Nanobody mutants against the ThsB TIR-like protein

The target was the bacterial Thoeris protein ThsB, a TIR-like domain-containing protein.

Target sequence: MGKKIFVSYKYWDSDVYAVPRITNGTAKVRDYVSWLENKFTDRTDHIYKGESDDEDLSERTDEYIWSQLKDRIYDSSITIVLISPNMKEPRRWEKSQWIPWEIAYSIRETTRNDYTSHANAILAVVLPDKWNSYGYYNSLPLFNILSKNIKNGYIPVVKWDDFKYNCDYYIEKAYSAQKRVPKYLLAKSV

Starting nanobody, numbered sequentially along the chain: QVQLVESGGGLVQTGDSLRLSCAASGRTFSISALGWFRQAPGKERELVAAIIFAFGVTYYADFAKGRFTISRDNAKNMLYLRMSSLKPEDTAVYYCAAETVSRGSGGYDTFNYWGQGTQVTVSS

Predicted starting complex, target first:
Amino acid sequence: MGKKIFVSYKYWDSDVYAVPRITNGTAKVRDYVSWLENKFTDRTDHIYKGESDDEDLSERTDEYIWSQLKDRIYDSSITIVLISPNMKEPRRWEKSQWIPWEIAYSIRETTRNDYTSHANAILAVVLPDKWNSYGYYNSLPLFNILSKNIKNGYIPVVKWDDFKYNCDYYIEKAYSAQKRVPKYLLAKSV
Amino acid sequence: QVQLVESGGGLVQTGDSLRLSCAASGRTFSISALGWFRQAPGKERELVAAIIFAFGVTYYADFAKGRFTISRDNAKNMLYLRMSSLKPEDTAVYYCAAETVSRGSGGYDTFNYWGQGTQVTVSS
Repeated sequence: MGKKIFVSYKYWDSDVYAVPRITNGTAKVRDYVSWLENKFTDRTDHIYKGESDDEDLSERTDEYIWSQLKDRIYDSSITIVLISPNMKEPRRWEKSQWIPWEIAYSIRETTRNDYTSHANAILAVVLPDKWNSYGYYNSLPLFNILSKNIKNGYIPVVKWDDFKYNCDYYIEKAYSAQKRVPKYLLAKSV
Repeated sequence: QVQLVESGGGLVQTGDSLRLSCAASGRTFSISALGWFRQAPGKERELVAAIIFAFGVTYYADFAKGRFTISRDNAKNMLYLRMSSLKPEDTAVYYCAAETVSRGSGGYDTFNYWGQGTQVTVSS
């Protein structure tokens, strides 16, 4: 059975390293999503983008866009959070930013048509900055919900260079953490 | 391209309730957040409360919690602020504000459209 993966990311963040054979012009986090789409090409695999900037949603209300993202998360089994230097906007409230809500919805049990979905597994992947370095991560302020679930072990963290050569291994680490970490320890609030 | 008109201000007594209204018009589909701010004489403008449209989240300043309620009527493009247990310290011009920047709405300085304001005066 293929993997249905929701990718949560700051689509316009350009302070990332170029992706060979994909980046054209200024590198953006979206180039890494394209890499994932190319990697998971099995006929039953699917990558759901956690960003609403495609043409189908460009003139829709924020409520409509959020409803579409919730449907994508609901249909997925794992959420990959791409961490980038400008992932969190410090001048905005965390509750007004989309990534924390995508994480919260990923770990909530949601009931539709009398069926309750399990929390998604979640994997955090740290992207290299525009100097191909990861040093920025050591002092990066994270969304509260993300940092708490990394600390309690629910969300494994991996560097892009390790992830790209061993995707299945790190995805399985996230599923293992999903099964192992008790639900009462999860931070579910934005 | 968004217009905001406040109403409902006036003179009231300490302990009274008052409901402010804000009518939004123009390109209202582009609104990502609506909020109330206030400015007392000689003080800087401060947030009272806001609604973030995408997530249905309300945000309240500490002084407003438990006393003020923000709400909206999407069908009428109306924003409301119900203020109760009013104090002289609540005396200010109250402004309706909107943010139209898609994705990532809400913040302390992100509102880009403003009404003319409505005066609220709370006497002893």

All structures and mutation effects described here were computed rather than measured.

The first mutant carried F29->W in the binder's CDR1, where F29 had grazed target E59 and T61. The prediction placed it above the starting sequence, and it became the working design. W29 packed against target E59, probably because the larger ring could reach that loop, although binder R103 lost its hydrogen bond to target S52.

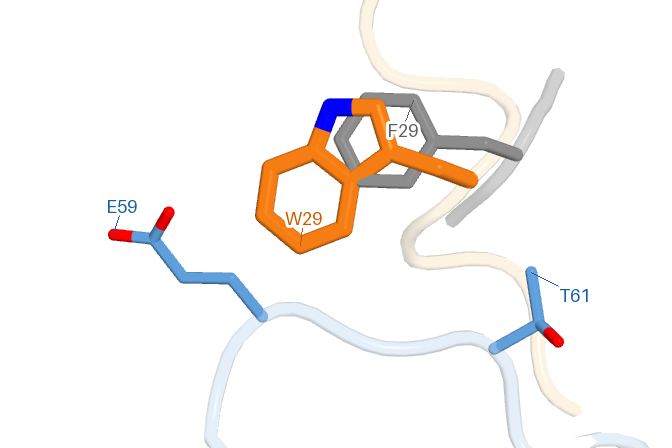
F29->W beside target E59 and T61, with the old side chain gray, the new one orange and target residues blue. Dashes in these pictures mark polar contacts in a single prediction; the text counts only contacts that most of the models share.

W29->H was paired with Y108->W in CDR3, replacing rings that had rested on target E59 and W93, respectively. Under these mutations, predicted binding was worse. H29 only brushed target E59, R60 and T61, while W108 left target W93 and hardly reached target E89. Either loss of packing could have been responsible.

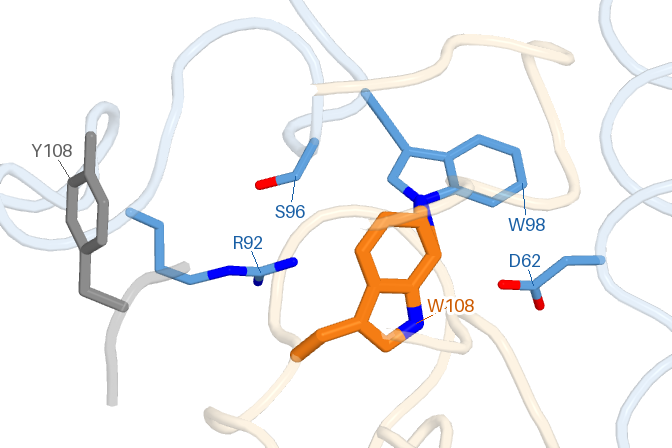
Y108->W, overlaid on the mutant's pose, with target D62, R92, S96 and W98.

S105->D changed a CDR3 serine whose backbone had hydrogen-bonded to target S96. If it were made in this design, binding would probably be severely compromised. The mutant could not be placed reliably on the target. The loop, as it then sat, may have had little room for a larger, charged residue.

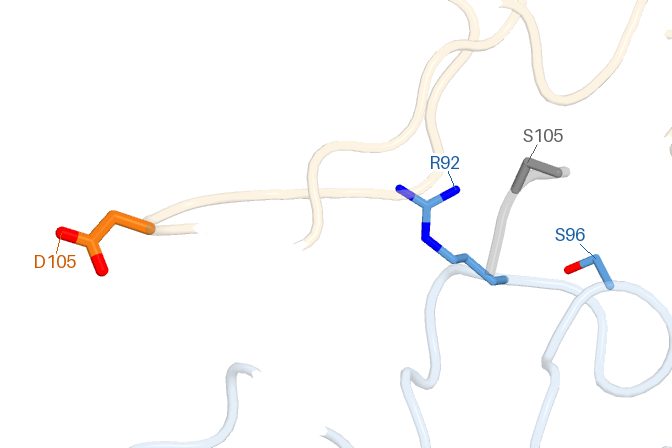
S105->D, overlaid on the earlier pose, with target R92 and S96.

F55->L came with G106->D. In CDR2, F55 had lain against target W66, Q97, W98 and W101, while the G106 backbone had hydrogen-bonded to target W93 and S96. The change seemed to do little to predicted binding and was not kept. However, the binder docked differently, with L55 against target K179 and D106 just reaching target Y137 and N138, so the tie did not show that the original site tolerated either mutation.

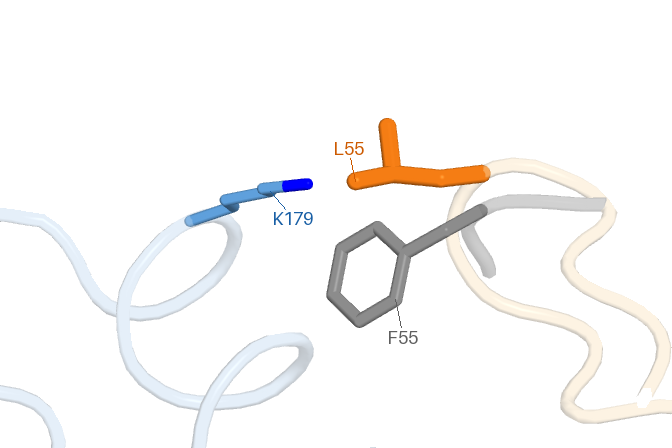
F55->L, overlaid on the mutant's pose, with target K179.

Y108->A and T110->E replaced CDR3 residues that had packed against target W93 and R92, respectively. The prediction put this mutant far below the working design. A108 had no stable contact, and E110 only skimmed target R91 and R92. The binder shifted, gaining contacts through its I52 and R103 but losing both CDR3 backbone bonds to target S96. Removing the ring may have loosened the loop, though the mutations were not separated.

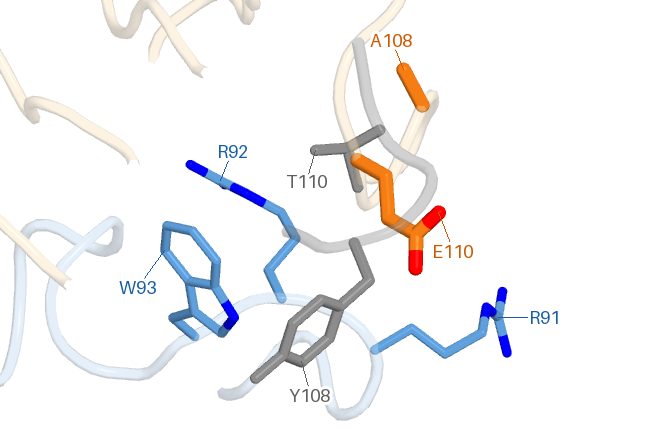
Y108->A and T110->E with target R91, R92 and W93.

A54->M lengthened a CDR2 residue that had sat against target D62 and W98. Under this mutation, modelled binding was much worse, and no reliable pose emerged. The space there probably fitted a methyl group but not a long side chain.

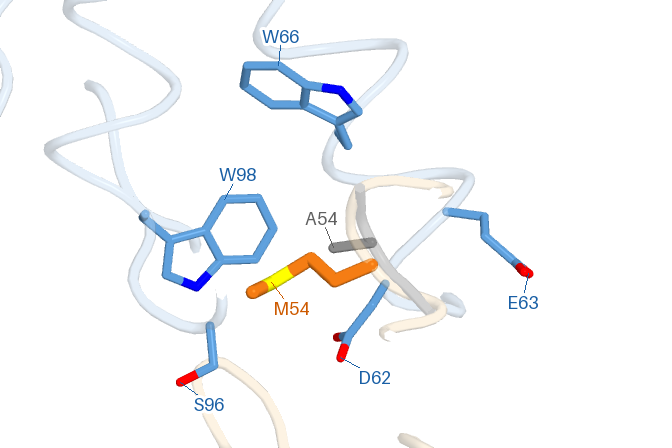
A54->M with target D62, E63, W66, S96 and W98.

S105->R and G106->E altered neighbours whose backbones had both bonded to target S96, with G106 also bonding to target W93. If both were made, binding would probably suffer badly. The binder found no dependable placement. Two long, charged side chains may have kept this stretch of backbone from approaching the target.

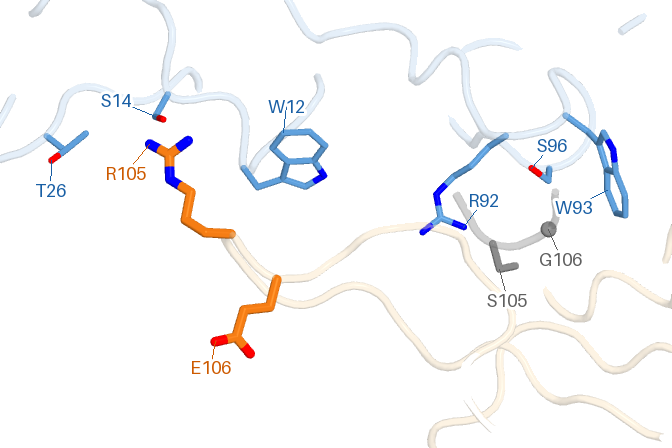
S105->R and G106->E, overlaid on the earlier pose, with target residues including R92, W93 and S96.

R103->S shortened a CDR3 arginine that had leaned on target Y11, E51 and W98. It seemed to make little difference to predicted binding, and R103 stayed. The mutant took another pose, in which S103 touched target P156 and V157 and hydrogen-bonded to the latter's backbone. The arginine may therefore have helped determine where the binder sat.

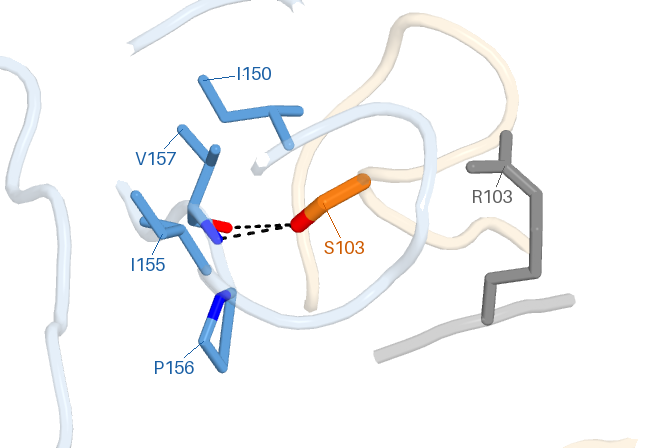
R103->S, overlaid on the mutant's pose, with target I150, I155, P156 and V157.

F55->H was combined with E99->P. F55 had nestled among target W66, Q97, W98 and W101, and E99 in CDR3 had formed a salt bridge with target R92. The pair ranked far below the working design in the prediction, with no trustworthy pose. Histidine may have been too polar for the tryptophans, or proline may have distorted the base of CDR3.

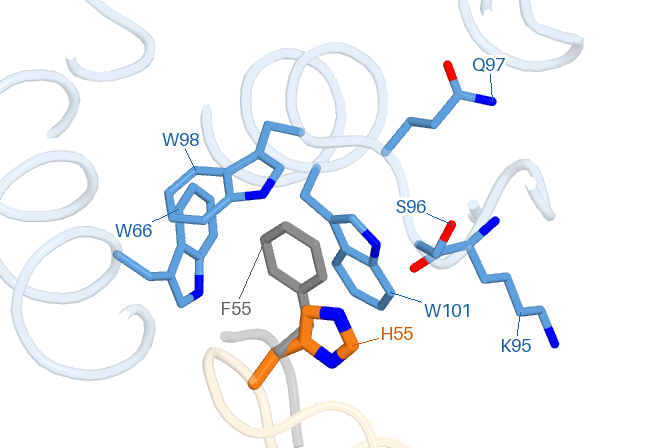
F55->H, overlaid on the earlier pose, with target residues including W66, W98 and W101.

G104->P and S105->L changed residues whose backbones had bonded to target R92 and S96, respectively. With both present, computed binding was much worse. Neither new residue held a contact, and the binder shifted, losing the links from its E99, G106 and Y108 to target R92, S96 and W93. Proline restricts the backbone and lacks an amide hydrogen, so it may have reshaped the loop, but leucine could also have contributed.

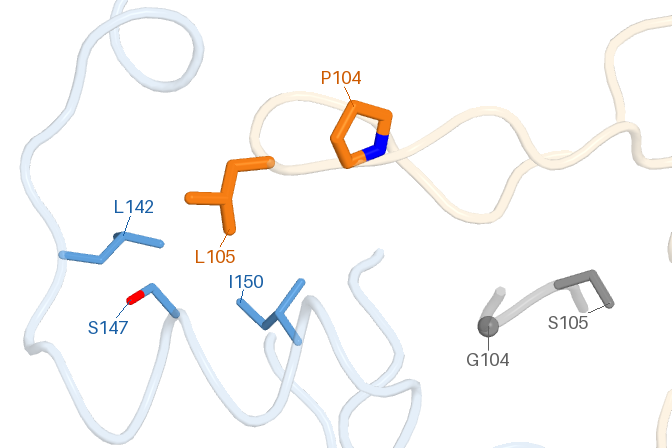
G104->P and S105->L, overlaid on the mutant's pose, with target L142, S147 and I150.

S105->Y came with T110->N, at positions that had bonded to target S96 and packed against target R92, respectively. Were these made, binding would probably be greatly weakened. Y105 lay against target E89, with a backbone bond to target R92, which N110 scarcely touched. Binder D109 lost its salt bridge to target R91. The new contacts apparently did not make up for those lost.

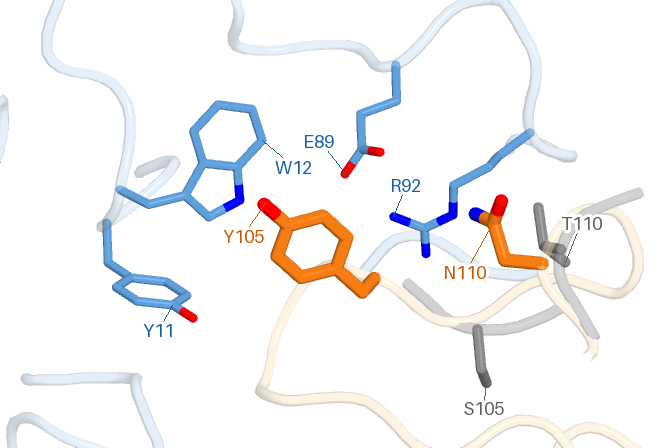
S105->Y and T110->N, overlaid on the mutant's pose, with target Y11, W12, E89 and R92.

F53->K replaced a CDR2 ring that had rested on E63 in a target helix. The change seemed to hurt predicted binding badly. K53 kept that packing and added a salt bridge to the same glutamate, so the contacts did not explain the result.

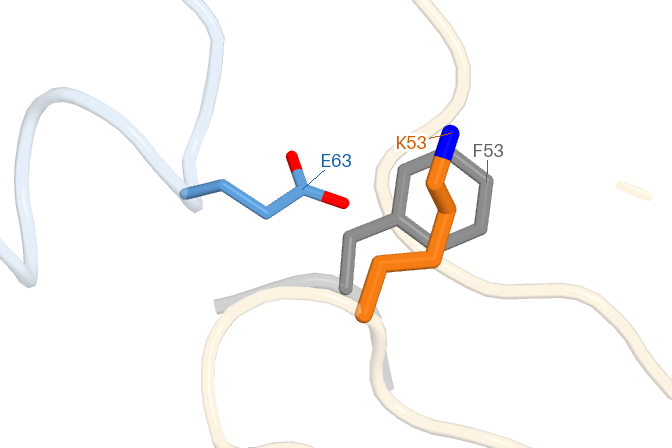
F53->K with target E63.

S32->R changed a CDR1 serine that had hydrogen-bonded to target D62. The prediction placed it below the working design. R32 packed against target D62 and bonded to the backbone of target S96, but brought its positive charge near target R92. The binder shifted, and although its R103 gained hydrogen bonds, CDR3 lost its hold on target W93 and S96. Bulk and charge repulsion were plausible causes.

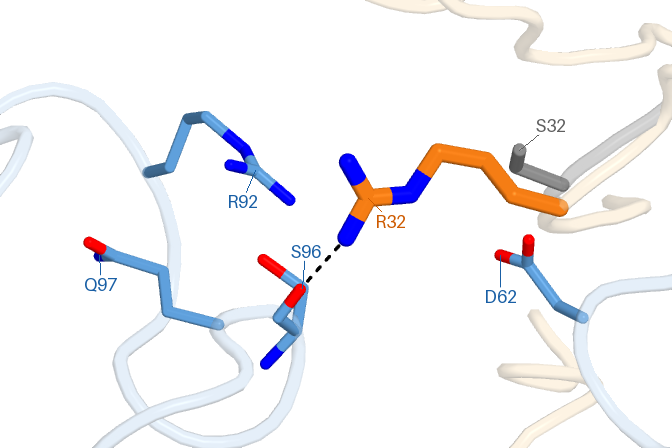
S32->R with target D62, R92, S96 and Q97.

Y59->I replaced a CDR2 tyrosine that had lain against target W93. Under this mutation, predicted binding was better, and it joined W29 in the working design. I59 touched both target W93 and K95, and binder F111 now reached target W93 too. The smaller, branched side chain may have let the binder close more snugly around that tryptophan.

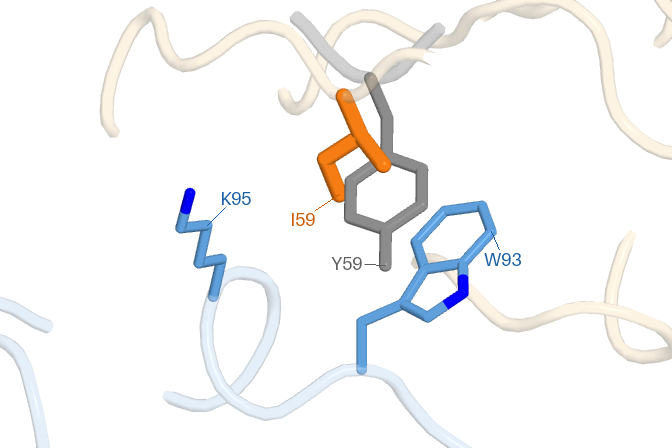
Y59->I with target W93 and K95.

S105->L was tried alone, at the serine whose backbone had still bonded to target S96. If it were made, binding would probably be compromised. L105 made no lasting contact, and binder F53 came off target E63. Binder R103 traded packing on target E51 and W98 for polar contacts with target R60 and D62. Leucine's bulk may have unsettled the loop.

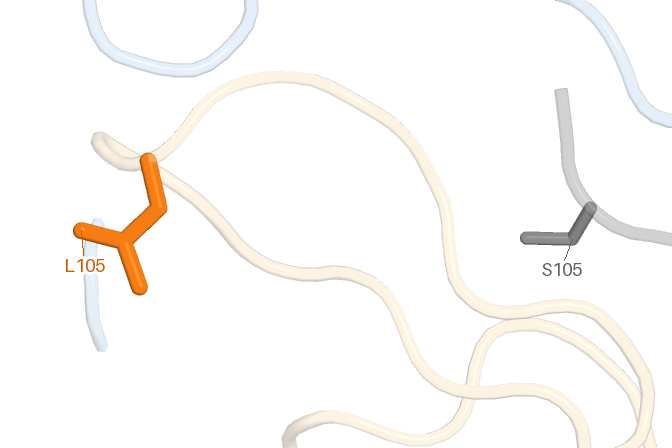
S105->L, overlaid on the mutant's pose.

F53->L and V57->A trimmed two CDR2 residues, the first of which had touched target E63 and the second target K95 and W101. The change seemed to help predicted binding, and both mutations entered the working design. A57 kept both contacts, while L53 only grazed target E63. Binder E99 lost its salt bridge to target R92, and binder F55 and S105 lost their contacts with target S96. These losses did not explain the gain, and neither mutation could be credited alone.

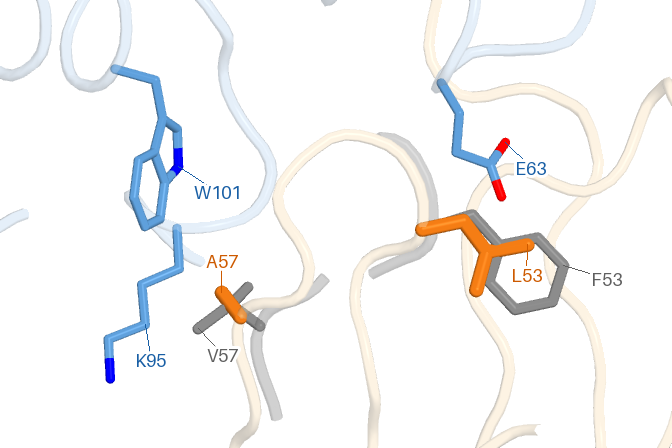
F53->L and V57->A with target E63, K95 and W101.

L53->W was paired with G106->E. L53 had lightly touched target E63, and G106 had by then only brushed target R91 and R92. The prediction ranked the pair far below the working design. W53 packed against target E63 and binder I52, R103 and Y108 gained contacts, while E106 found no steady partner. The contacts gave no clear reason, though losing glycine's flexibility might have been costly at this site.

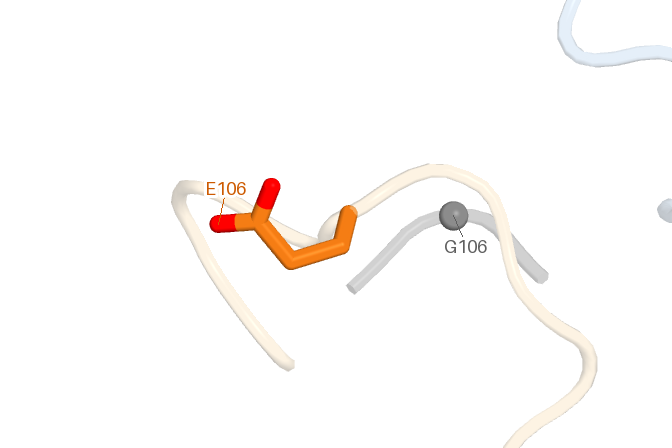
G106->E, overlaid on the mutant's pose.

S105->D was combined with Y108->R. At this stage S105 had only skimmed target E89, while Y108 had still packed against target W93. Under these mutations, predicted binding was essentially unaffected, and neither was kept. D105 made a backbone hydrogen bond to target Y11, and R108 had no stable contact. Aspartate may have been easier to accept once the bond to target S96 was gone, though the arginine's part was unknown.

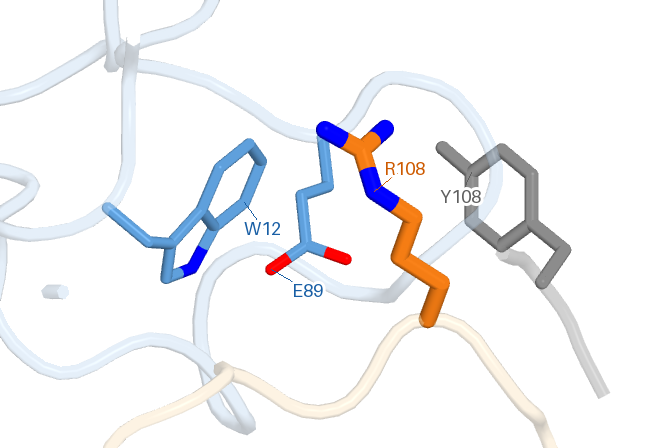
Y108->R, overlaid on the mutant's pose, with target W12 and E89.

The best design carried F29->W, F53->L, V57->A and Y59->I. It had a confidently modelled interface and was predicted to bind far better than the start.

Final sequence: QVQLVESGGGLVQTGDSLRLSCAASGRTWSISALGWFRQAPGKERELVAAIILAFGATIYADFAKGRFTISRDNAKNMLYLRMSSLKPEDTAVYYCAAETVSRGSGGYDTFNYWGQGTQVTVSS

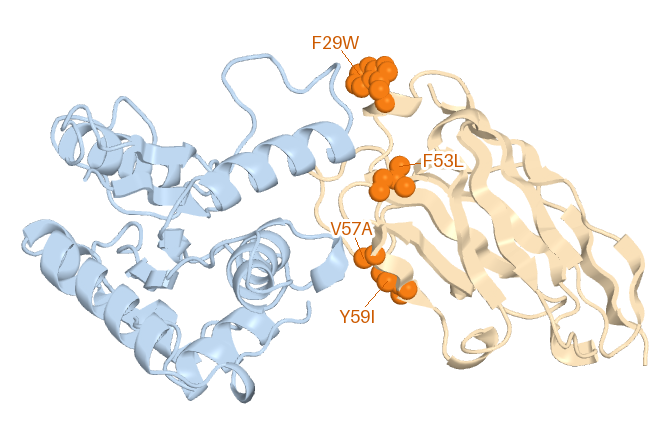
The final complex, with the target pale blue, the binder pale orange and the mutated side chains as orange spheres.

Overall, the predictions favored hydrophobic packing around the target's tryptophans. Binder L47, A50, I52, I59, Y108 and F111 surrounded target W93, with isoleucine preferred to tyrosine at 59. The aromatic binder F55 met target W66, W98 and W101, flanked by small residues at 54 and 57. Elsewhere, a large ring at binder position 29 covered target S58 and E59, binder R72 paired with target E63, and binder R103 lay against target Y11.

The predictions disfavored bulk at binder position 54, lysine at 53 and arginine at 32, even though the last two sat beside acidic target residues. They also favored keeping the binder's G104, S105 and G106 small, since no mutant that enlarged this stretch improved and most fared much worse.